The target is a Cro/CI family transcriptional regulator from Enterococcus faecalis.

Target sequence: MESRLLFLRIKNNYTQSFVSNYIHCSQSAYSRYESGATMVPVDILVKLSLLYSTSVDYILCLTDNPECYTKLNCITISNRK

Starting antibody Fv, with the heavy and light chains each numbered sequentially: VH: QVQLQESGPGLVKPSETLSLTCTVSGFSVTGSMWHWVRQAPGKGLEWLGVILIDGSTFYNTPFTSRLTISVDTSKNQFSLKLSSVTAADTAVYYCARQGNTYLLHWGQGTLVTVSS VL: EIVLTQSPDFQSVTPKEKVTITCRASQSVNETLHWYQQKPDQSPKLLIKHASTLESGIPSRFSGSGSGTDFTLTINSLEAEDAATYYCQQGIDLPLTFGQGTKLEIK

All structures and binding outcomes here are computed predictions, not experimental measurements.

## Variant 1: Light Thr32

Glycine in place of light Thr32 is predicted to destabilize the complex greatly relative to the starting design. The threonine hydrogen-bonds to target Ser31, and without it no reliable binding pose emerges. Glycine removes the hydroxyl and may also loosen the loop, so either effect could contribute.

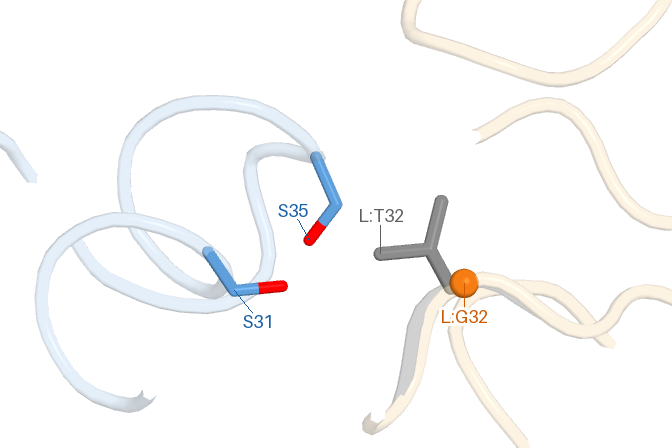
Glycine at light 32, overlaid on the earlier pose near target Ser31 and Ser35, with old side chains gray, new ones orange and target residues blue. Here and below, any dashes link polar atoms that lie close in one sampled model; some don't hold up in repeat predictions, and the text doesn't count them.

## Variant 2: Heavy Asn100

Phenylalanine in place of heavy Asn100 is predicted to be strongly destabilizing. The asparagine hydrogen-bonds to the backbone of target Met1, Ser3 and Ser35 and rests against Glu2 and Ser35. The variant cannot be placed with confidence, plausibly because a phenyl ring adds bulk and cannot supply those bonds.

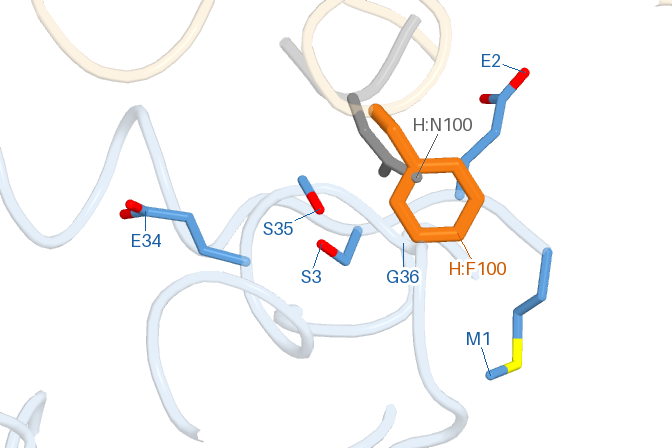
Phenylalanine at heavy 100, with target Met1 to Ser3 and Glu34 to Gly36.

## Variant 3: Heavy Asn100

With valine in place of heavy Asn100, the prediction is again a large destabilization. No dependable pose is found. Valine is much smaller than phenylalanine, which suggests that the loss of the amide and its bonds to the target backbone matters apart from size.

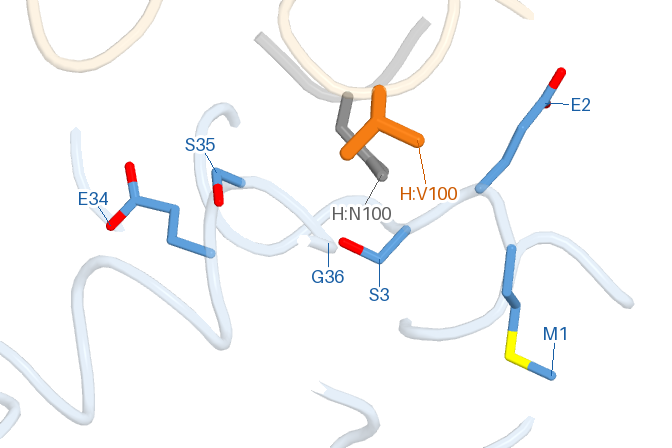
Valine at heavy 100, with target Met1 to Ser3 and Glu34 to Gly36.

## Variant 4: Heavy Ser32

Threonine in place of heavy Ser32 is predicted to stabilize the complex, and this variant becomes the current lead. Neither residue contacts the target consistently. However, the backbone of neighboring heavy Gly31 gains a hydrogen bond to target Arg4, while heavy Asn100 loses its packing against target Glu2. The added methyl group may act indirectly, by shaping CDR-H1.

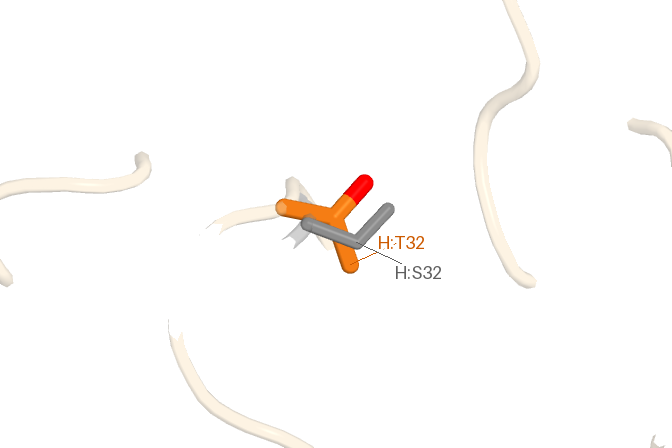
Threonine at heavy 32, with no target residue near enough to be drawn.

## Variant 5: Light Ile92

Aspartate in place of light Ile92 is predicted to destabilize the complex severely. The isoleucine lies against target Gln16, and its backbone hydrogen-bonds to target Arg9. Although that arginine might seem a good partner for an acid, the variant has no trustworthy pose. One possible cause is the cost of partly burying a carboxylate.

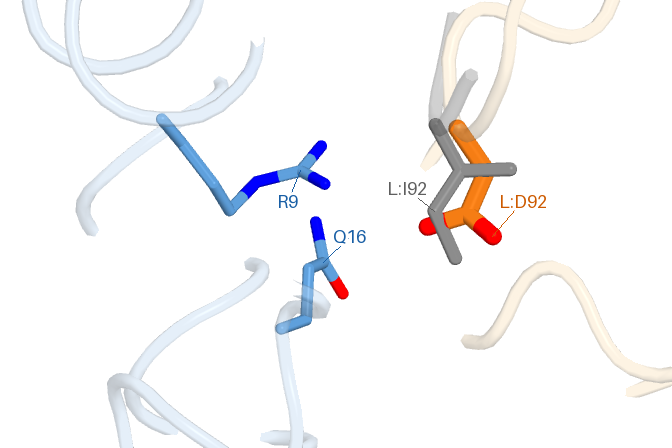
Aspartate at light 92, overlaid on the earlier pose near target Arg9 and Gln16.

## Variant 6: Heavy Ile53

Glycine in place of heavy Ile53 is predicted to stabilize the complex, so it joins heavy Thr32 in the current lead. The isoleucine packs against target Arg4 and Phe7, whereas the glycine only grazes target Asp64, and the antibody settles into a different position.

The backbone of heavy Gly31 now bonds to target Asp64 instead of Arg4, and heavy Thr32 gains a hydrogen bond to target Glu2. Heavy Met33 moves from target Phe7 to Arg4, and heavy Asp54 also leaves that phenylalanine. A side chain can apparently make good contacts of its own while obstructing a better overall fit.

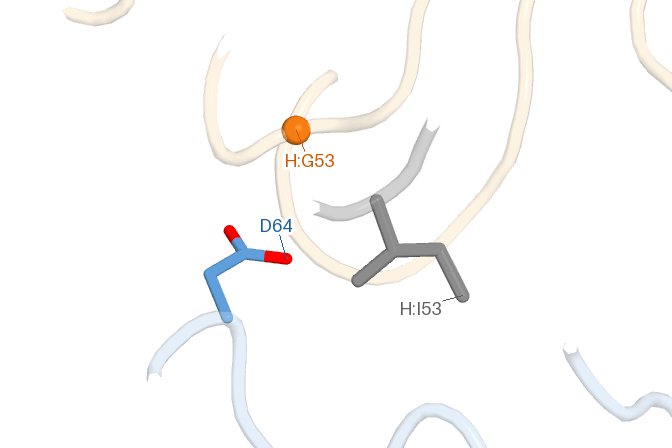
Glycine at heavy 53 near target Asp64, with the previous binder overlaid on the new pose.

## Variant 7: Heavy Asn100 and light His50

Tyrosine in place of heavy Asn100, together with methionine in place of light His50, is predicted to destabilize the complex greatly. The tyrosine keeps a hydrogen bond to the backbone of target Met1 and extends its packing from Ser35 to Met1, Glu2 and Gly36. The methionine, like the histidine, covers target Ser35 and Ala37.

Elsewhere, light Asn30 loses its bond to target Gln27, and light Thr32 loses its packing against target Ser35. The extra bulk may disturb the light chain's fit, but neither mutation can be blamed separately.

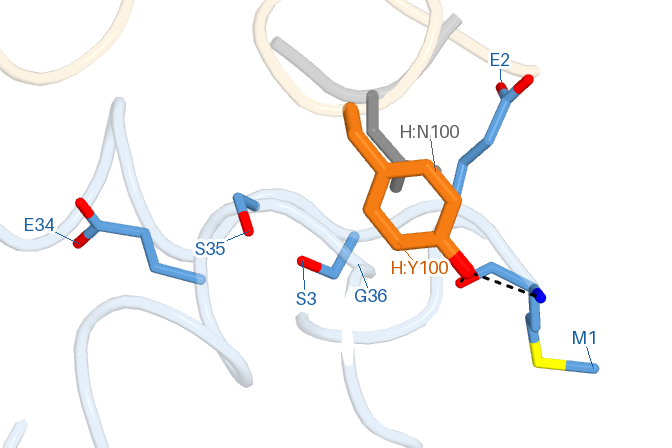
Tyrosine at heavy 100, with target Met1 to Ser3 and Glu34 to Gly36.

## Variant 8: Light Leu94

Isoleucine in place of light Leu94 leaves predicted stability about the same and is not kept. Leucine touches target Leu6 and Ile10, while isoleucine touches Phe7 and Ile10. Heavy Met33 returns from target Arg4 to Phe7, where heavy Gln98 gains contact and heavy Ser56 loses it, and heavy Asp54 gains packing against target Tyr58. This hydrophobic patch seems to accept either isomer.

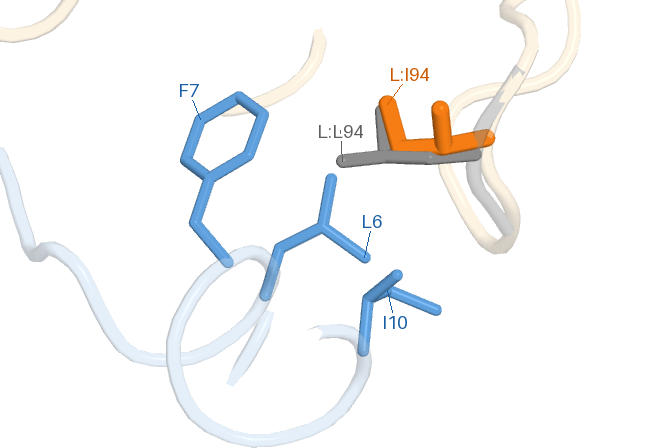
Isoleucine at light 94, with target Leu6, Phe7 and Ile10.

## Variant 9: Heavy Leu104 and light Asn30

Proline in place of heavy Leu104 and glutamate in place of light Asn30 are together predicted to be roughly neutral, and the current lead stands. Neither residue at heavy 104 has a lasting target contact. At light 30, hydrogen bonds to target Gln16, Gln27 and Ser31 become bonds to Gln27 and Ser28, while packing against Ser31 persists.

Heavy Asn100 gains a bond to target Ser3 and heavy Thr101 meets target Leu6, but heavy Thr32 lets go of target Glu2, and light Thr32 of target Ser35. The gains and losses may simply cancel.

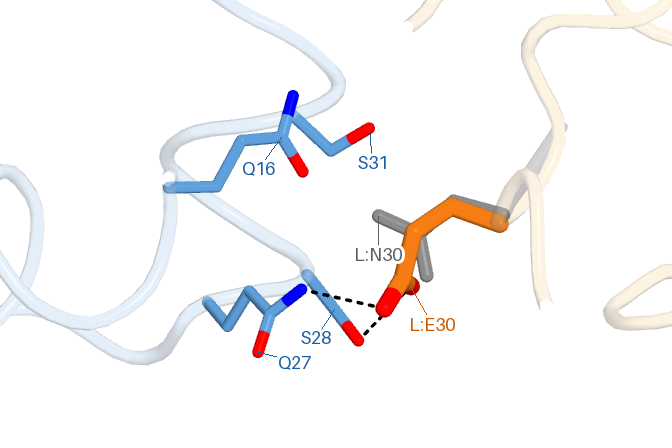
Glutamate at light 30, with target Gln16, Gln27, Ser28 and Ser31.

## Variant 10: Heavy Gly31

Asparagine in place of heavy Gly31 makes essentially no difference to predicted stability, so glycine stays. The asparagine preserves the backbone hydrogen bond to target Asp64, adds a bond to that residue's backbone and leans on target Thr63. These additions bring no evident benefit, perhaps because they only repay the cost of stripping water from the amide.

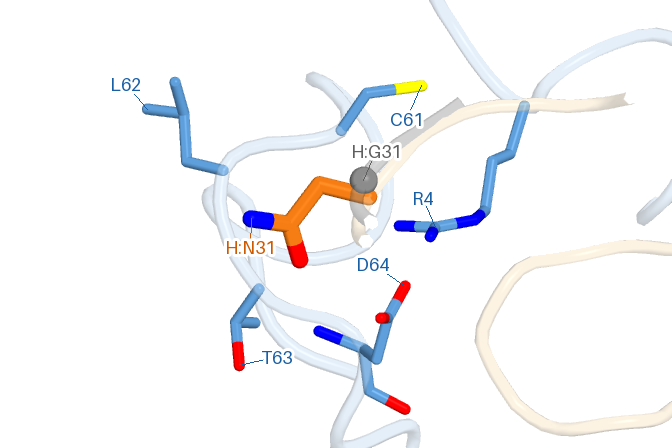
Asparagine at heavy 31, with target Arg4 and Cys61 to Asp64.

## Variant 11: Heavy Arg97 and light Leu94

Combining leucine in place of heavy Arg97 with lysine in place of light Leu94 is predicted to destabilize the complex severely. No reliable pose remains. The first mutation removes a salt bridge to target Glu2, and the second puts a charge where leucine meets target Leu6 and Ile10. Either could be responsible.

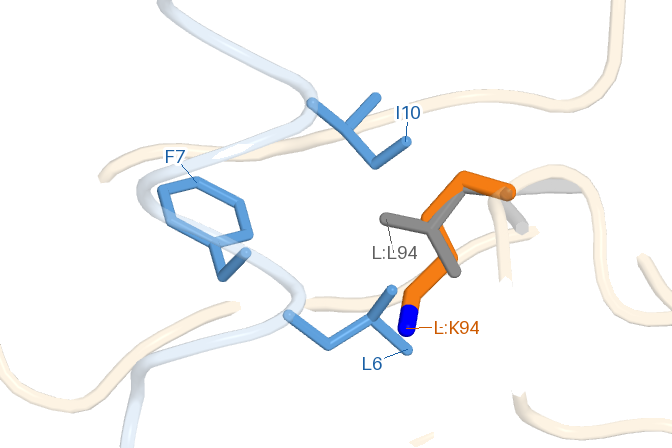
Lysine at light 94, overlaid on the earlier pose near target Leu6, Phe7 and Ile10.

## Variant 12: Heavy Thr30 and Gly53

With aspartate in place of heavy Thr30 and tyrosine in place of heavy Gly53, the complex is predicted to be far less stable. Heavy 30 only brushes target Asp64 in either form. The tyrosine packs against target Arg4 and Phe7, as the original isoleucine does, and the pose moves.

Heavy Met33 and Asp54 regain target Phe7, and the aspartate at heavy 54 forms a salt bridge with target Lys11. Lost are the links from heavy Gly31, Thr32 and Met33 to target Asp64, Glu2 and Arg4, respectively. This near reversal of variant 6 points to bulk at heavy 53, although the other mutation may contribute.

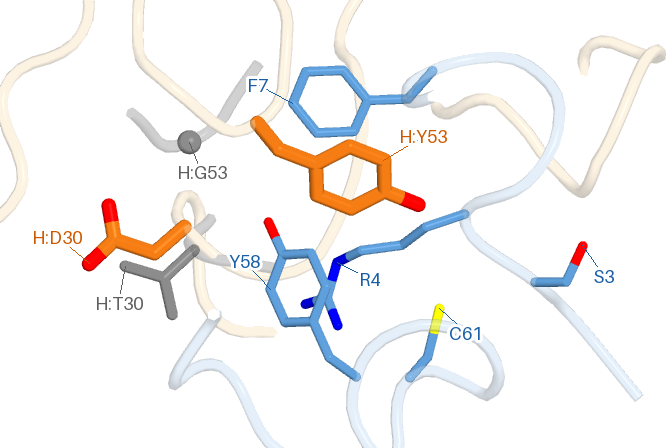
Tyrosine at heavy 53 and aspartate at heavy 30, with target Arg4, Phe7 and Tyr58 and the previous binder overlaid on the new pose.

## Variant 13: Heavy Met33 and Asp54

Lysine in place of heavy Met33, paired with glutamate in place of heavy Asp54, is predicted to be strongly destabilizing. In the current lead, the methionine lies along target Arg4, and the aspartate hydrogen-bonds to target Tyr58 and touches target Asp64. The variant's placement is uncertain. Lysine may repel the arginine, or the longer glutamate may misalign the hydrogen bond.

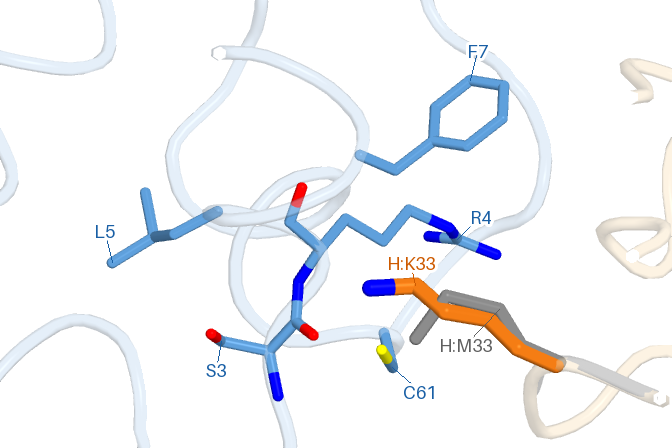
Lysine at heavy 33, overlaid on the earlier pose near target Arg4, Phe7 and Cys61.

## Variant 14: Light His50

Lysine in place of light His50 is predicted to destabilize the complex. It retains the packing against target Ser35 and Ala37 and adds a hydrogen bond to the backbone of Gly36. Heavy Asp54 also gains packing against target Tyr58, but heavy Asn100 loses its bond to the backbone of target Met1. That loss, or the cost of confining a flexible charged side chain, may outweigh the gains.

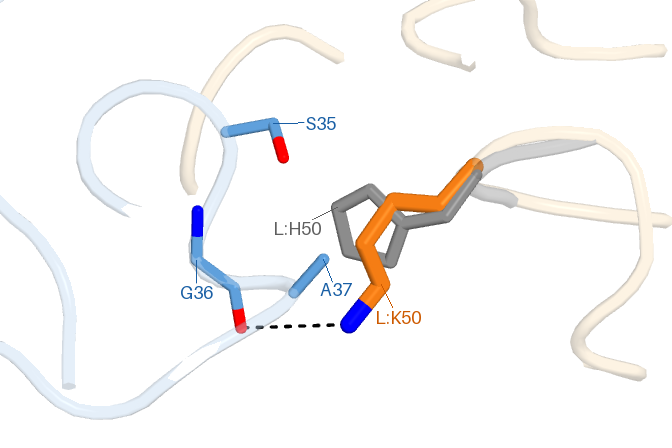
Lysine at light 50, with target Ser35, Gly36 and Ala37.

## Variant 15: Light Ile92 and Asp93

Alanine in place of light Ile92 and asparagine in place of light Asp93 are together predicted to stabilize the complex, and both enter the current lead. The alanine keeps the backbone hydrogen bond to target Arg9 but gives up packing against Gln16. The asparagine skims target Leu6 and Ile10, as the aspartate does, and now Arg9 as well.

These contacts do not explain the gain. Less bulk, or less charge beside a hydrophobic patch, might help, but the two effects cannot be separated.

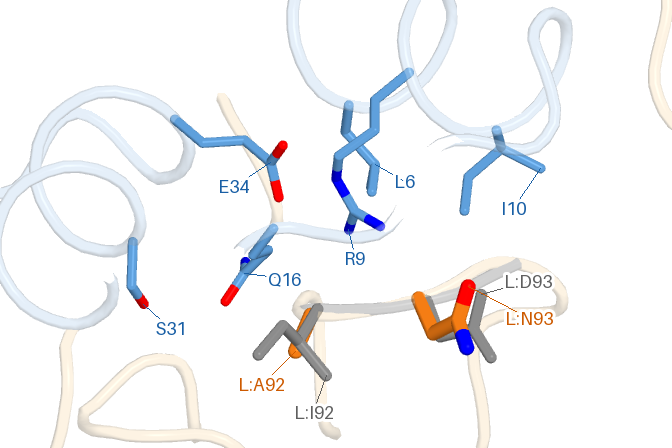
Alanine at light 92 and asparagine at light 93, with target Leu6, Arg9, Ile10 and Gln16.

## Variant 16: Light Thr32

Histidine in place of light Thr32 brings a large predicted destabilization. In the current lead, the threonine sits against target Ser35, whereas the variant yields no convincing pose. Since glycine also fares badly here, the site seems to need a small side chain, with little room for a ring.

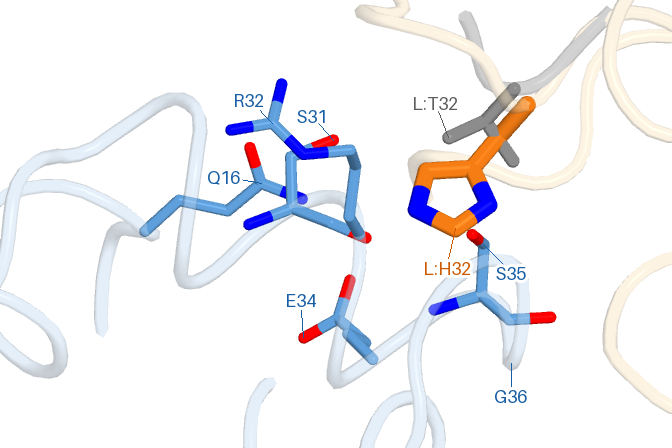
Histidine at light 32, overlaid on the earlier pose near target Ser31, Glu34 and Ser35.

## The final design

The best design is variant 15, which carries threonine at heavy 32, glycine at heavy 53, alanine at light 92 and asparagine at light 93. Its complex is predicted to be far more stable than the starting one, and its interface is modelled with confidence.

Final sequence: VH: QVQLQESGPGLVKPSETLSLTCTVSGFSVTGTMWHWVRQAPGKGLEWLGVILGDGSTFYNTPFTSRLTISVDTSKNQFSLKLSSVTAADTAVYYCARQGNTYLLHWGQGTLVTVSS VL: EIVLTQSPDFQSVTPKEKVTITCRASQSVNETLHWYQQKPDQSPKLLIKHASTLESGIPSRFSGSGSGTDFTLTINSLEAEDAATYYCQQGANLPLTFGQGTKLEIK

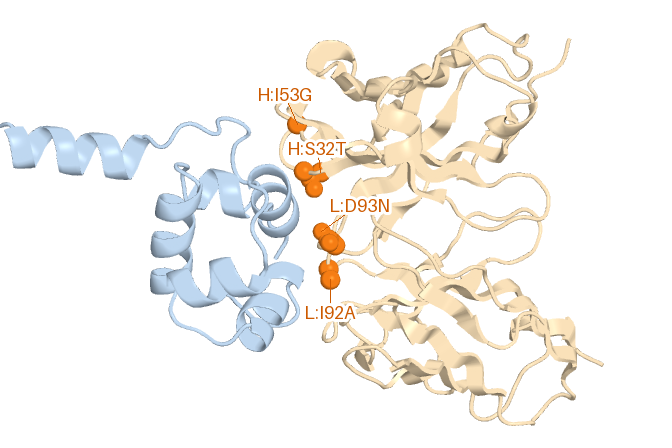
The whole final complex, with the target pale blue, the binder pale orange and side chains that differ from the start as orange spheres.

Near the target's N terminus, the predictions favor specific polar partners. The amide of heavy Asn100 bonds to the backbone of target Met1 and Ser3, while heavy Arg97 and Thr32 engage target Glu2. The patch formed by target Leu6, Phe7 and Ile10 suits hydrophobic side chains, namely leucine or isoleucine at light 94 alongside heavy Val50, Leu52 and Phe58, though these three are never varied. Glycine at heavy 53 appears to let heavy Gly31, Met33 and Asp54 settle against target Asp64, Arg4 and Tyr58.

Along target Gln27 to Ala37, the favored light chain offers a hydrogen-bonding residue at 30, threonine at 32 and histidine at 50, with the unvaried light Glu31 pairing with target Arg32. Light 92 holds target Arg9 through its backbone, and alanine is favored there in combination with asparagine at 93.

The predictions argue against nonpolar replacements at heavy 100, glycine or histidine at light 32, lysine at light 50 and aspartate at light 92. They also suggest avoiding bulk at heavy 53 and, from paired mutations only, lysine at heavy 33 or light 94 and the loss of heavy Arg97.